What makes a better nanobody against a PD-(D/E)XK nuclease domain-containing protein

The target is a PD-(D/E)XK nuclease domain-containing protein from Erysipelotrichales.

Target sequence, possibly one domain of the protein: QRVKRNTFINELINGNTIDAIDYLSDVLENSISYYDNYESFYHGFMIGFLKADGYEVKSNRESGKGRFDIALIPDKLTGAVIILECKHSQSIQQLVRDSNMAANQIEDKKYIRDFEECGYQKILGYGISFFKKQCYITKV

Starting nanobody, numbered sequentially like the target: QVQLQESGGGLVQPGGSLRLSCAASGSGARLEQVGWYRQPPGKQREWVATIIVFARPNYADSVKGRFAISRDNAKNTVYLQMNDLKPEDTAVYYCNAYTKNGDSWGQGTQVTVSS

A model of the two together, with the target as the first chain:
């Protein structure tokens, strides 16, 4: 719902990963049961969930690697760019590890430098992992 | 590294209960994820239950409804309450904790379910 989407984005802007996890998990819990799908389900779900006024949503998916990324790009250079690196975990035991690895991959991809060169002053990165209807989020 | 110490194992009759503890110690480690695993005699180690910060616990099908994992953040300790124990639950039980720097394993505690 629109209220939960706006709250999730605000929690990311504020660095509140615990509340962000809670909101996203609640939305996943209430979705229709097709979560046995692979990364393509989560990719489409996240793009649809994150469409918001004032942001451009860009995404990339690497076929066969079980991961995708999303950038929420604000209309104004004074806003915060939010970069999400996402992974589909193979088990609940891997959820936290995969979130941490995804966050580390943002640092390796140099996304921050590219957006800084475009004039953005605030760039936030998050690694997100999914397993069934659960997620974990790690701030870079 | 985080150091883990399991306790609470022992001999119990079928239908009985035990509560295992996994106490964490070491410099500054916060337990982001804790799992219980078990190794039955002559078999490979298998997953039993996992608890992640602010998430629902997850259980292997073989123990669902009988075992409950919980944590006490003030004591930096995770528990496994085992009810309605069966002979097939006999195993060495290990805890595993994941932190930002990787995972750590305890030394194990023996649980024996026998008449």
């Amino acid at each position: 719902q629109r209220v939960k989407r706006n709250t999730f984005i605000n929690e990311l802007i504020n660095g509140n990963t615990i509340d962000a996890i809670d909101y996203l998990s609640d939305v996943l819990e209430n979705s229709i049961s097709y979560y046995d799908n692979y990364e393509s389900f989560y990719h489409g779900f996240m793009i649809g969930f994150l469409k918001a006024d004032g942001y451009e949503v860009k995404s990339n998916r690497e076929s066969g690697k079980g991961r995708f990324d999303i950038a929420l790009i604000p209309d104004k250079l004074t806003g915060a760019v939010i970069i999400l690196e996402c992974k589909h975990s193979q088990s609940i035991q891997q959820l936290v590890r995969d979130s941490n690895m995804a966050a580390n991959q943002i640092e390796d991809k140099k996304y921050i430098r590219d957006f800084e060169e475009c004039g953005y002053q605030k760039i936030l990165g998050y690694g997100i992992s999914f397993f069934k209807k659960q997620c974990y989020i790690t701030k870079v | 590294q985080v150091q883990l110490q399991e306790s609470g194992g022992g001999l119990v009759q079928p239908g009985g209960s035990l509560r295992l503890s996994c106490a964490a110690s070491g410099s500054g480690a916060r337990l982001e994820q804790v799992g219980w695993y078990r190794q039955p005699p002559g078999k490979q180690r298998e997953w039993v239950a996992t608890i992640i910060v602010f998430a629902r616990p997850n259980y292997a099908d073989s123990v669902k409804g009988r075992f409950a994992i919980s944590r006490d953040n003030a004591k930096n300790t995770v528990y496994l309450q085992m009810n309605d124990l069966k002979p097939e639950d006999t195993a060495v039980y290990y805890c595993n904790a994941y932190t930002k720097n990787g995972d750590s394993w305890g030394q194990g505690t023996q649980v024996t379910v026998s008449s």

All structures and binding changes here come from computational prediction, and none is measured.

Q: With tyrosine in place of Ile52 and serine in place of Tyr98, does the nanobody retain, exceed or fall short of its starting binding?

A: It is predicted to fall short. Ile52, in CDR2, rests against the target's Ile92, Leu95, Val96 and Tyr136, and Tyr98, in CDR3, against its Val96 and Arg97. The candidate cannot be placed reliably, so its contacts are unknown. The starting design remains the parent, the best so far and the base for further edits.

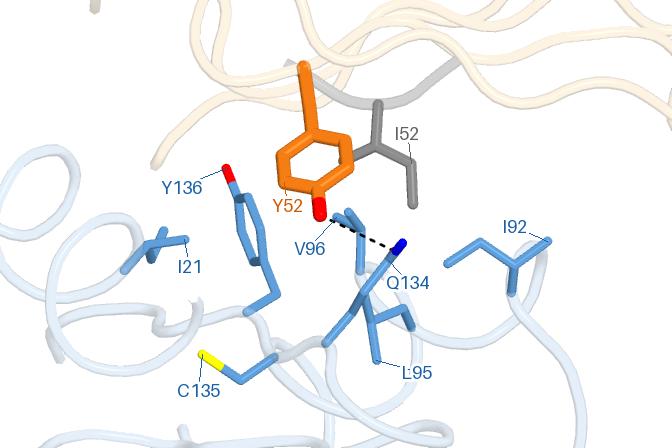
Tyrosine (orange) in place of Ile52 (gray), with target residues including Ile92, Val96 and Tyr136 in blue. Throughout, dashed lines are the polar contacts of just the one model drawn; the discussion ignores those that don't recur across predictions.

Q: Which binds more tightly, the parent or a candidate with lysine in place of Arg56 and leucine in place of Asn58?

A: The parent, by prediction. In its CDR2, Arg56 forms a salt bridge with target Glu29, while Asn58 touches target Ile92 and hydrogen-bonds to Gln134. Leucine's side chain cannot make that bond, but without a trustworthy pose the cause is uncertain.

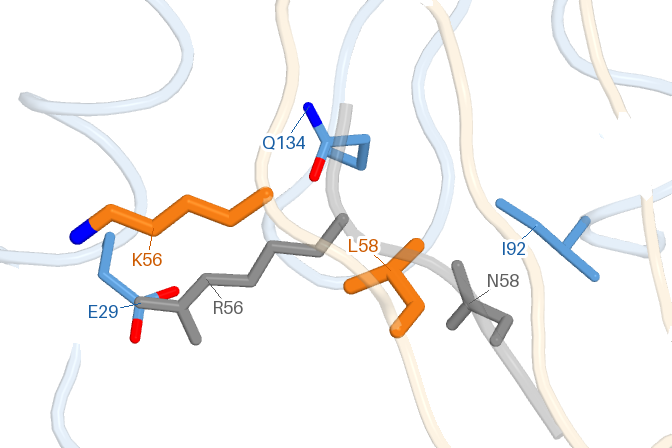
Lysine in place of Arg56 and leucine in place of Asn58, near target Glu29, Ile92 and Gln134.

Q: What is the verdict on asparagine in place of both Val53 and Lys100?

A: Favorable: predicted binding is stronger, and this becomes the parent. The contacts do not explain why. Val53 grazes target Tyr136, Asn53 grazes that residue and Ile21, and binder position 100 has no lasting contact either way. Arg56 even loses its bridge to target Glu29.

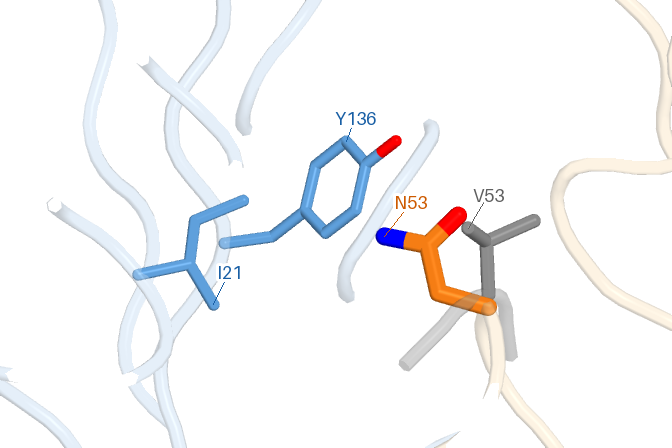
Asparagine in place of Val53, near target Ile21 and Tyr136.

Q: What do threonine in place of Ile52 and glycine in place of Tyr98 do to binding?

A: They greatly impair modelled binding, and no dependable pose emerges. Both shrink side chains that cover target Val96, and glycine cannot keep Tyr98's hydrogen bond to target Asn100. Lost nonpolar packing is a plausible cause.

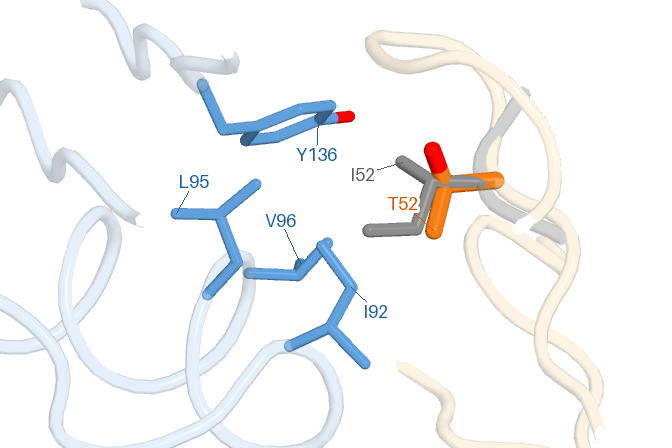
Threonine in place of Ile52, overlaid on the parent's pose, with target Ile92, Leu95, Val96 and Tyr136.

Q: Do lysine in place of Arg56 and phenylalanine in place of Tyr98 give the target a stronger partner?

A: No, a weaker one is predicted. Arg56 bonds to target Ser25 and Asp26 in this parent, whereas lysine, with fewer hydrogen-bond donors, only brushes Glu29 and Gln134. Phe98 keeps target Arg97 but loses Val96 and Asn100. Binder Asp103 also loses a salt bridge to that arginine.

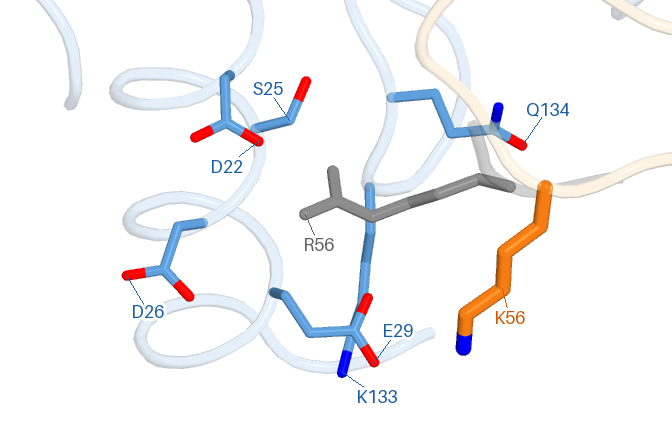
Lysine in place of Arg56, near target Ser25, Asp26, Glu29 and Gln134.

Q: With leucine in place of Glu32 and tyrosine in place of Ile52, is the parent's binding retained, exceeded or reduced?

A: It is predicted to be retained, and the parent stays. Leu32, in CDR1, meets target Val96 as glutamate does. Tyr52 trades contact with target Ile92 for a hydrogen bond to Gln134. Since tyrosine fits here, serine at 98 looks the likelier problem in the first candidate.

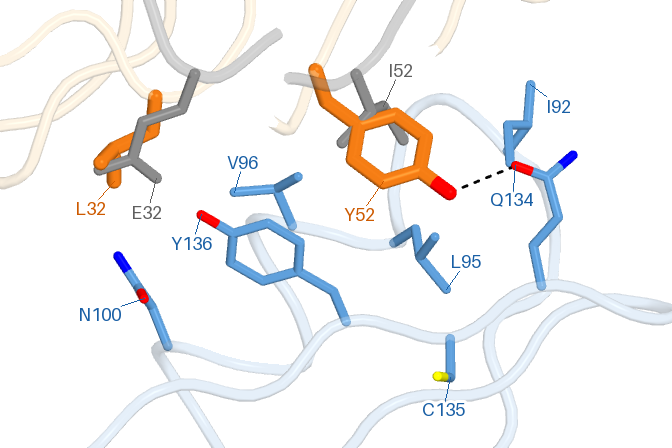
Leucine in place of Glu32 and tyrosine in place of Ile52, near target Val96, Gln134 and Tyr136.

Q: Which holds the target better, the parent or a candidate with serine in place of Gln33 and phenylalanine in place of Asn58?

A: The parent, by a wide computed margin. Gln33 lies against target Gln93 and hydrogen-bonds to its backbone, which serine may be too short to reach. Phenylalanine cannot reproduce Asn58's bond to target Gln134. No reliable pose is available to check either idea.

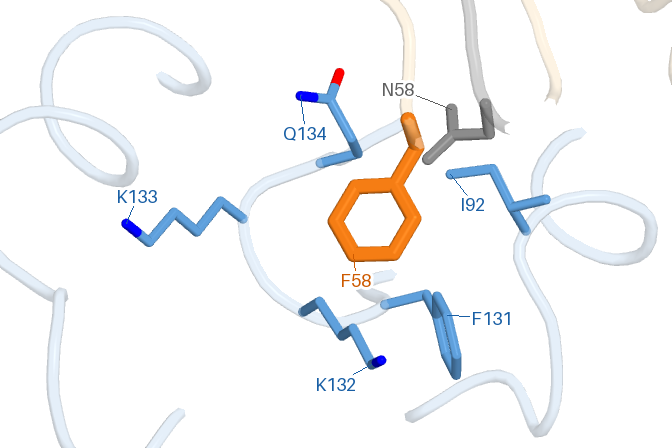
Phenylalanine in place of Asn58, near target Ile92 and Gln134.

Q: What is the verdict on threonine in place of Asn58 and isoleucine in place of Tyr98?

A: Unfavorable: expected binding is weaker. Thr58 keeps target Ile92 but loses the Gln134 bond, and Ile98 keeps target Val96 but loses Arg97 and Asn100. These branched side chains seem to offer some packing without the reach of the originals.

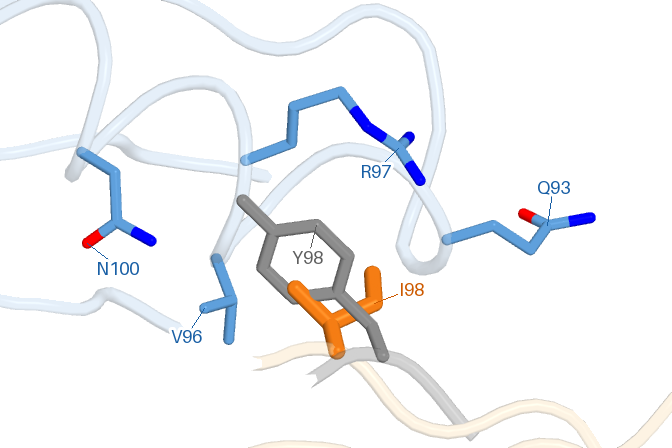
Isoleucine in place of Tyr98, near target Val96, Arg97 and Asn100.

Q: How do glutamate in place of Ile52 and phenylalanine in place of Tyr98 affect binding?

A: They enhance predicted binding, and both carry forward. Glu52 keeps only target Val96 and Tyr136, while Phe98 lies against target Val96, Arg97 and Asn100 without tyrosine's hydrogen bond. The gain may arise elsewhere: Arg56 adds bonds to target Gln134 and the Cys135 backbone, and binder Asn96 to target Arg97, although Gln33 lets go of target Gln93.

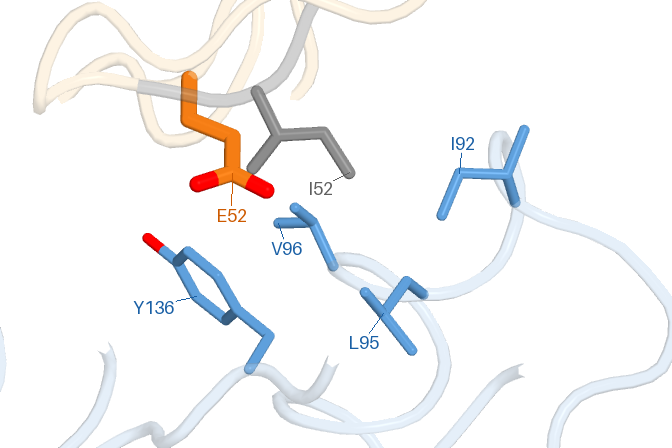
Glutamate in place of Ile52, near target Ile92, Leu95, Val96 and Tyr136.

Q: Do glutamate in place of Gln33 and tyrosine in place of Phe98 make a stronger partner?

A: No, a far weaker one by prediction, with no credible pose. Both parent residues touch target Val96. Tyrosine served at 98 in earlier parents, so suspicion falls on placing a charge at 33, beside a nonpolar surface.

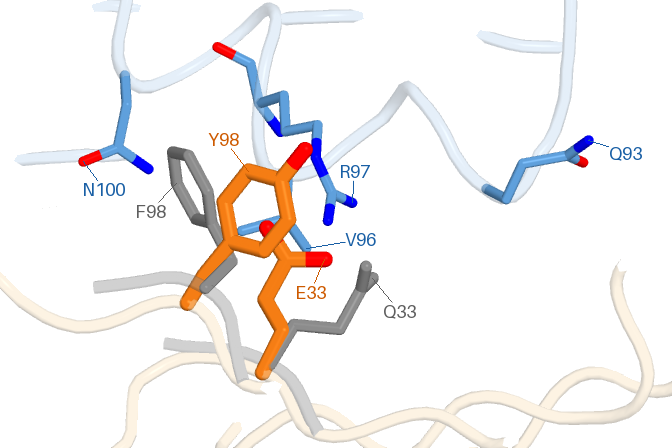
Glutamate in place of Gln33 and tyrosine in place of Phe98, overlaid on the parent's pose, with target Gln93, Val96 and Arg97.

Q: With glutamine in place of Glu32 and threonine in place of Phe54, does the candidate match, exceed or trail the parent?

A: It exceeds it in modelled binding and becomes the parent. Glu32 hydrogen-bonds to target Tyr136, whereas Gln32 nestles against Val96 and Tyr136 and bonds to target Asn100 and Thr138, perhaps because an amide both donates and accepts. Thr54 keeps target Ile18 and adds Ile21. Neighboring Asn53 gains target Ile18 and a bond to Tyr136.

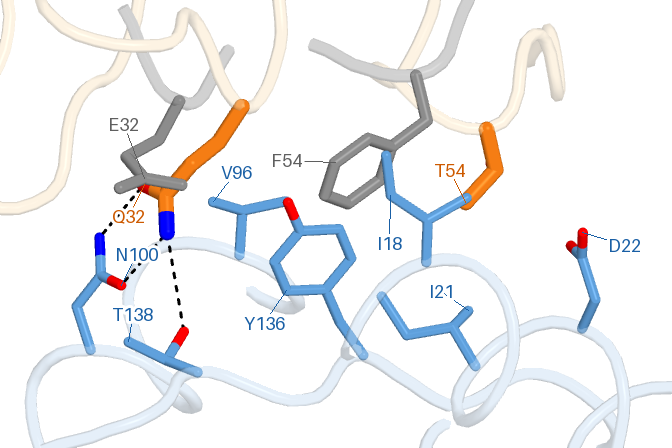
Glutamine in place of Glu32 and threonine in place of Phe54, near target Ile18, Ile21, Asn100 and Tyr136.

Q: Which binds more tightly, the parent or a candidate with glutamate in place of Gln33 and glycine in place of Ala55?

A: The parent is predicted to, by far. The candidate adopts a different pose, with Glu33 skimming target Arg97 and Met101 instead of resting on Val96. Position 55 has no persistent contact, which again points to the glutamate, though glycine could also loosen CDR2.

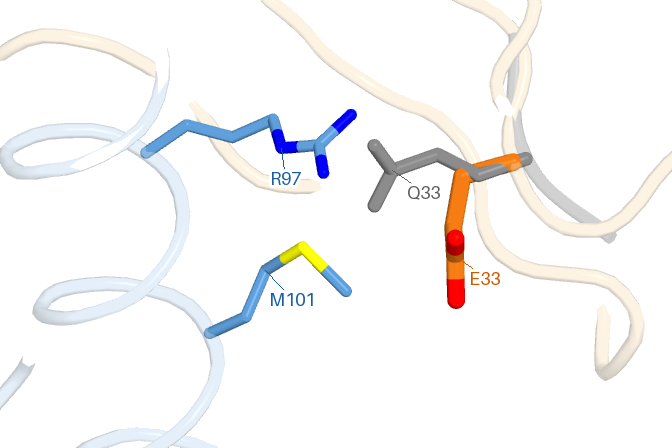
Glutamate in place of Gln33, with the parent overlaid on the candidate's pose, near target Arg97 and Met101.

Q: What is the verdict on arginine in place of Glu52 and proline in place of Thr54?

A: Unfavorable: computed binding is much weaker. Position 52 moves from target Tyr136 to Leu95, Val96 and Gln134, and Pro54 keeps target Ile18 and Ile21 while adding Asp22. Between them, Asn53 loses target Ile18 and bonds to Tyr136 through its own backbone instead. Charge reversal or a stiffened loop may be responsible, but the contacts hardly explain so large a drop.

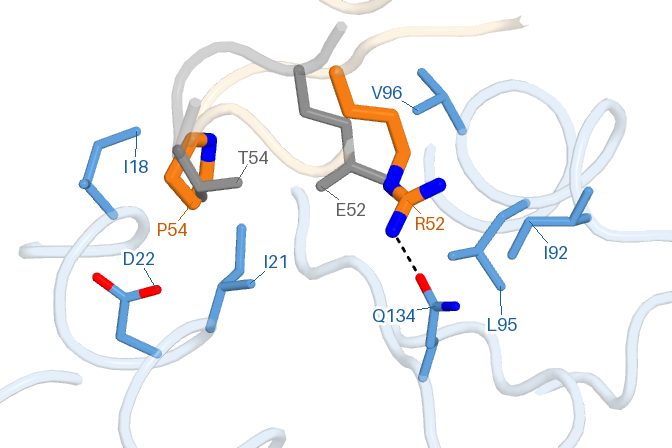
Arginine in place of Glu52 and proline in place of Thr54, near target Ile18, Ile21, Val96 and Gln134.

Q: What do isoleucine in place of Glu52 and histidine in place of Asn58 do to binding?

A: They sharply impair it in the prediction. Where Glu52 sits against target Tyr136, Ile52 only grazes it and Leu95. His58 touches target Ile92 and Gln134 without asparagine's hydrogen bond, and Arg56 loses its bond to that glutamine too. Isoleucine suited earlier parents, so histidine or the changed surroundings may matter more.

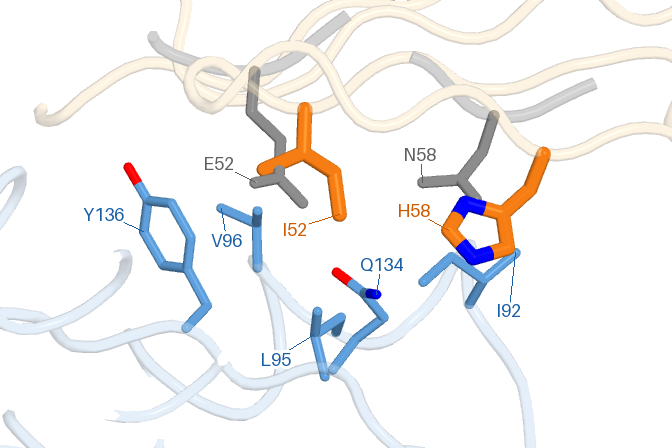
Isoleucine in place of Glu52 and histidine in place of Asn58, near target Ile92, Gln134 and Tyr136.

Q: Do asparagine in place of Arg56 and histidine in place of the binder's Asn100 make a stronger partner?

A: No, a weaker one is expected. Asn56 keeps a bond to target Gln134 but loses Ser25 and the Cys135 backbone, suggesting that arginine's reach matters. His100 settles against target Thr138, which asparagine only brushes, but this apparently does not compensate.

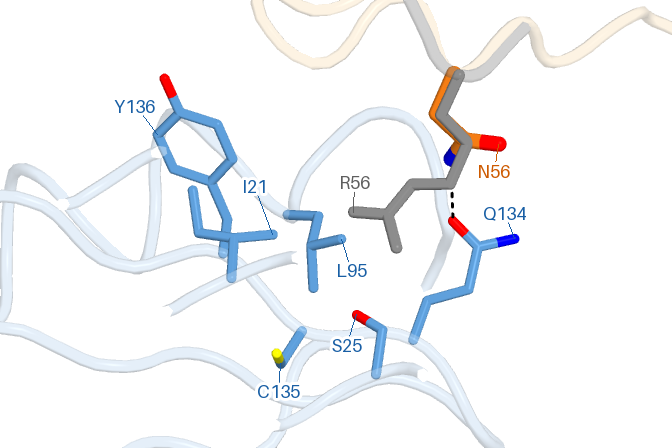
Asparagine in place of Arg56, near target Ser25, Gln134 and Cys135.

Q: With leucine in place of Glu52 and phenylalanine in place of Asn58, is the parent's binding retained, exceeded or reduced?

A: It is predicted to be exceeded, and both edits are kept. Leu52 trades glutamate's packing against target Tyr136 for a light touch there and on Val96. Phe58 gives up the hydrogen bond but covers target Ile92 and Gln134. Binder Thr50 gains target Ile92 as Trp47 loses it, and Gln33 regains the target's Gln93 backbone. Nonpolar cover may suit this patch, and Phe58's earlier poor showing may reflect the accompanying serine at 33.

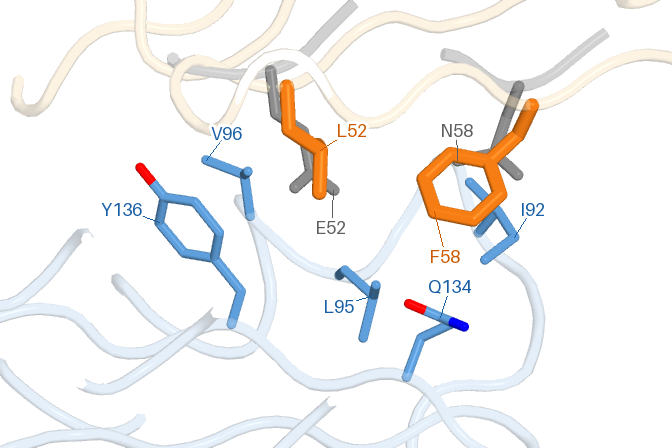
Leucine in place of Glu52 and phenylalanine in place of Asn58, near target Ile92, Val96, Gln134 and Tyr136.

Q: Which binds more tightly, the parent or a candidate with isoleucine in place of Gly28 and tyrosine in place of Phe98?

A: Neither; they are modelled as equivalent, so the parent stays. Position 28 has no stable target contact before or after, and either ring at 98 lies against target Val96 and Arg97.

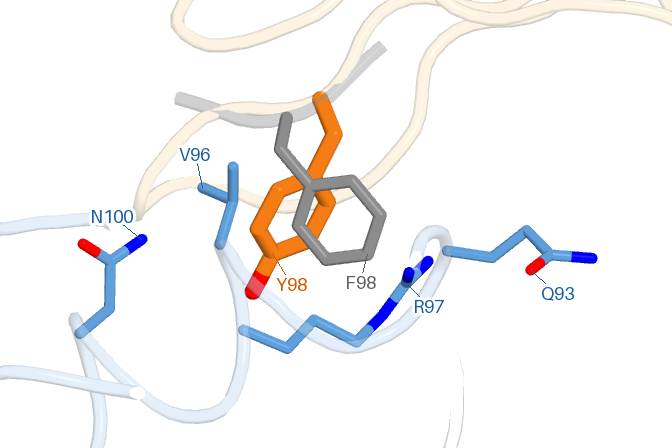
Tyrosine in place of Phe98, near target Val96, Arg97 and Asn100.

Q: What is the verdict on glycine in place of Ala55 and tyrosine in place of Phe98?

A: Indifferent: predicted binding hardly changes, and neither edit is kept. Position 55 still lacks a steady contact and the ring keeps target Val96 and Arg97, while binder Thr99 adds a backbone bond to target Asn100. Each edit earlier accompanied glutamate at 33, so their mildness here strengthens the case against it.

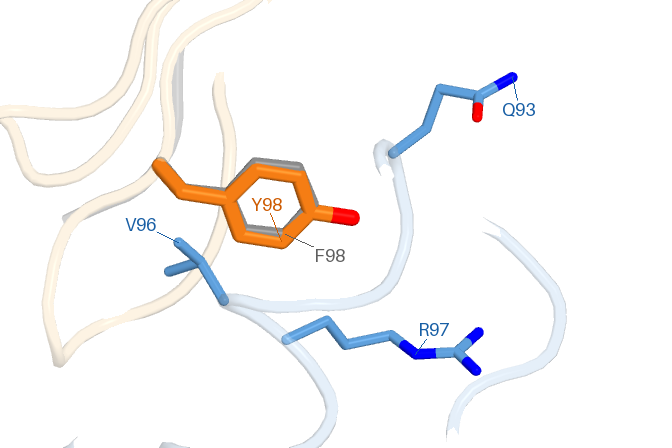
Tyrosine in place of Phe98, near target Gln93, Val96 and Arg97.

The best design carries Gln32, Leu52, Asn53, Thr54, Phe58, Phe98 and Asn100, and is predicted, with a confident interface, to bind far better than the start: QVQLQESGGGLVQPGGSLRLSCAASGSGARLQQVGWYRQPPGKQREWVATILNTARPFYADSVKGRFAISRDNAKNTVYLQMNDLKPEDTAVYYCNAFTNNGDSWGQGTQVTVSS

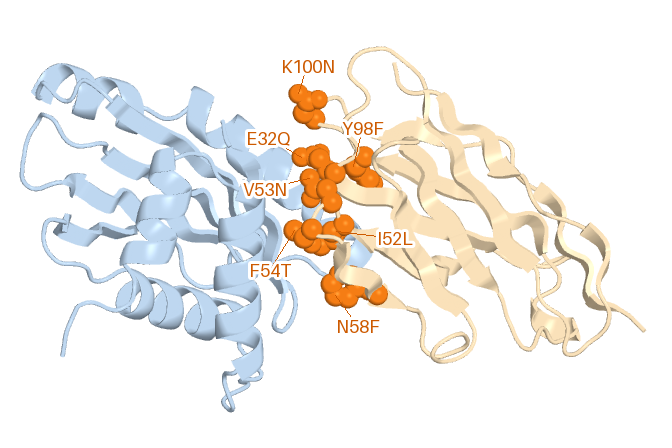
The final complex, target pale blue and binder pale orange, with side chains that differ from the start as orange spheres.

The predictions favor a binder that covers the target's helical Ile92 and Val96 and surrounds them with polar bonds, though paired edits make each single preference an inference. Binder position 98 favors an aromatic ring against target Val96 and Arg97. Position 33 favors glutamine, reaching target Val96 and the Gln93 backbone. Position 56 favors arginine, which in the final design bridges the target's acidic Asp22, Asp26 and Glu29.

Neutral amides at binder positions 32 and 53 suit target Tyr136, threonine at 54 fits against target Ile18 and Ile21, and phenylalanine at 58, paired with leucine at 52, covers target Ile92 and Gln134. Position 52 accepts varied side chains depending on its neighbors, while 28 and 55 appear to offer little. The predictions advise against glutamate or serine at 33, lysine or asparagine at 56, giving up the ring at 98, and pairing Arg52 with Pro54 or Ile52 with His58.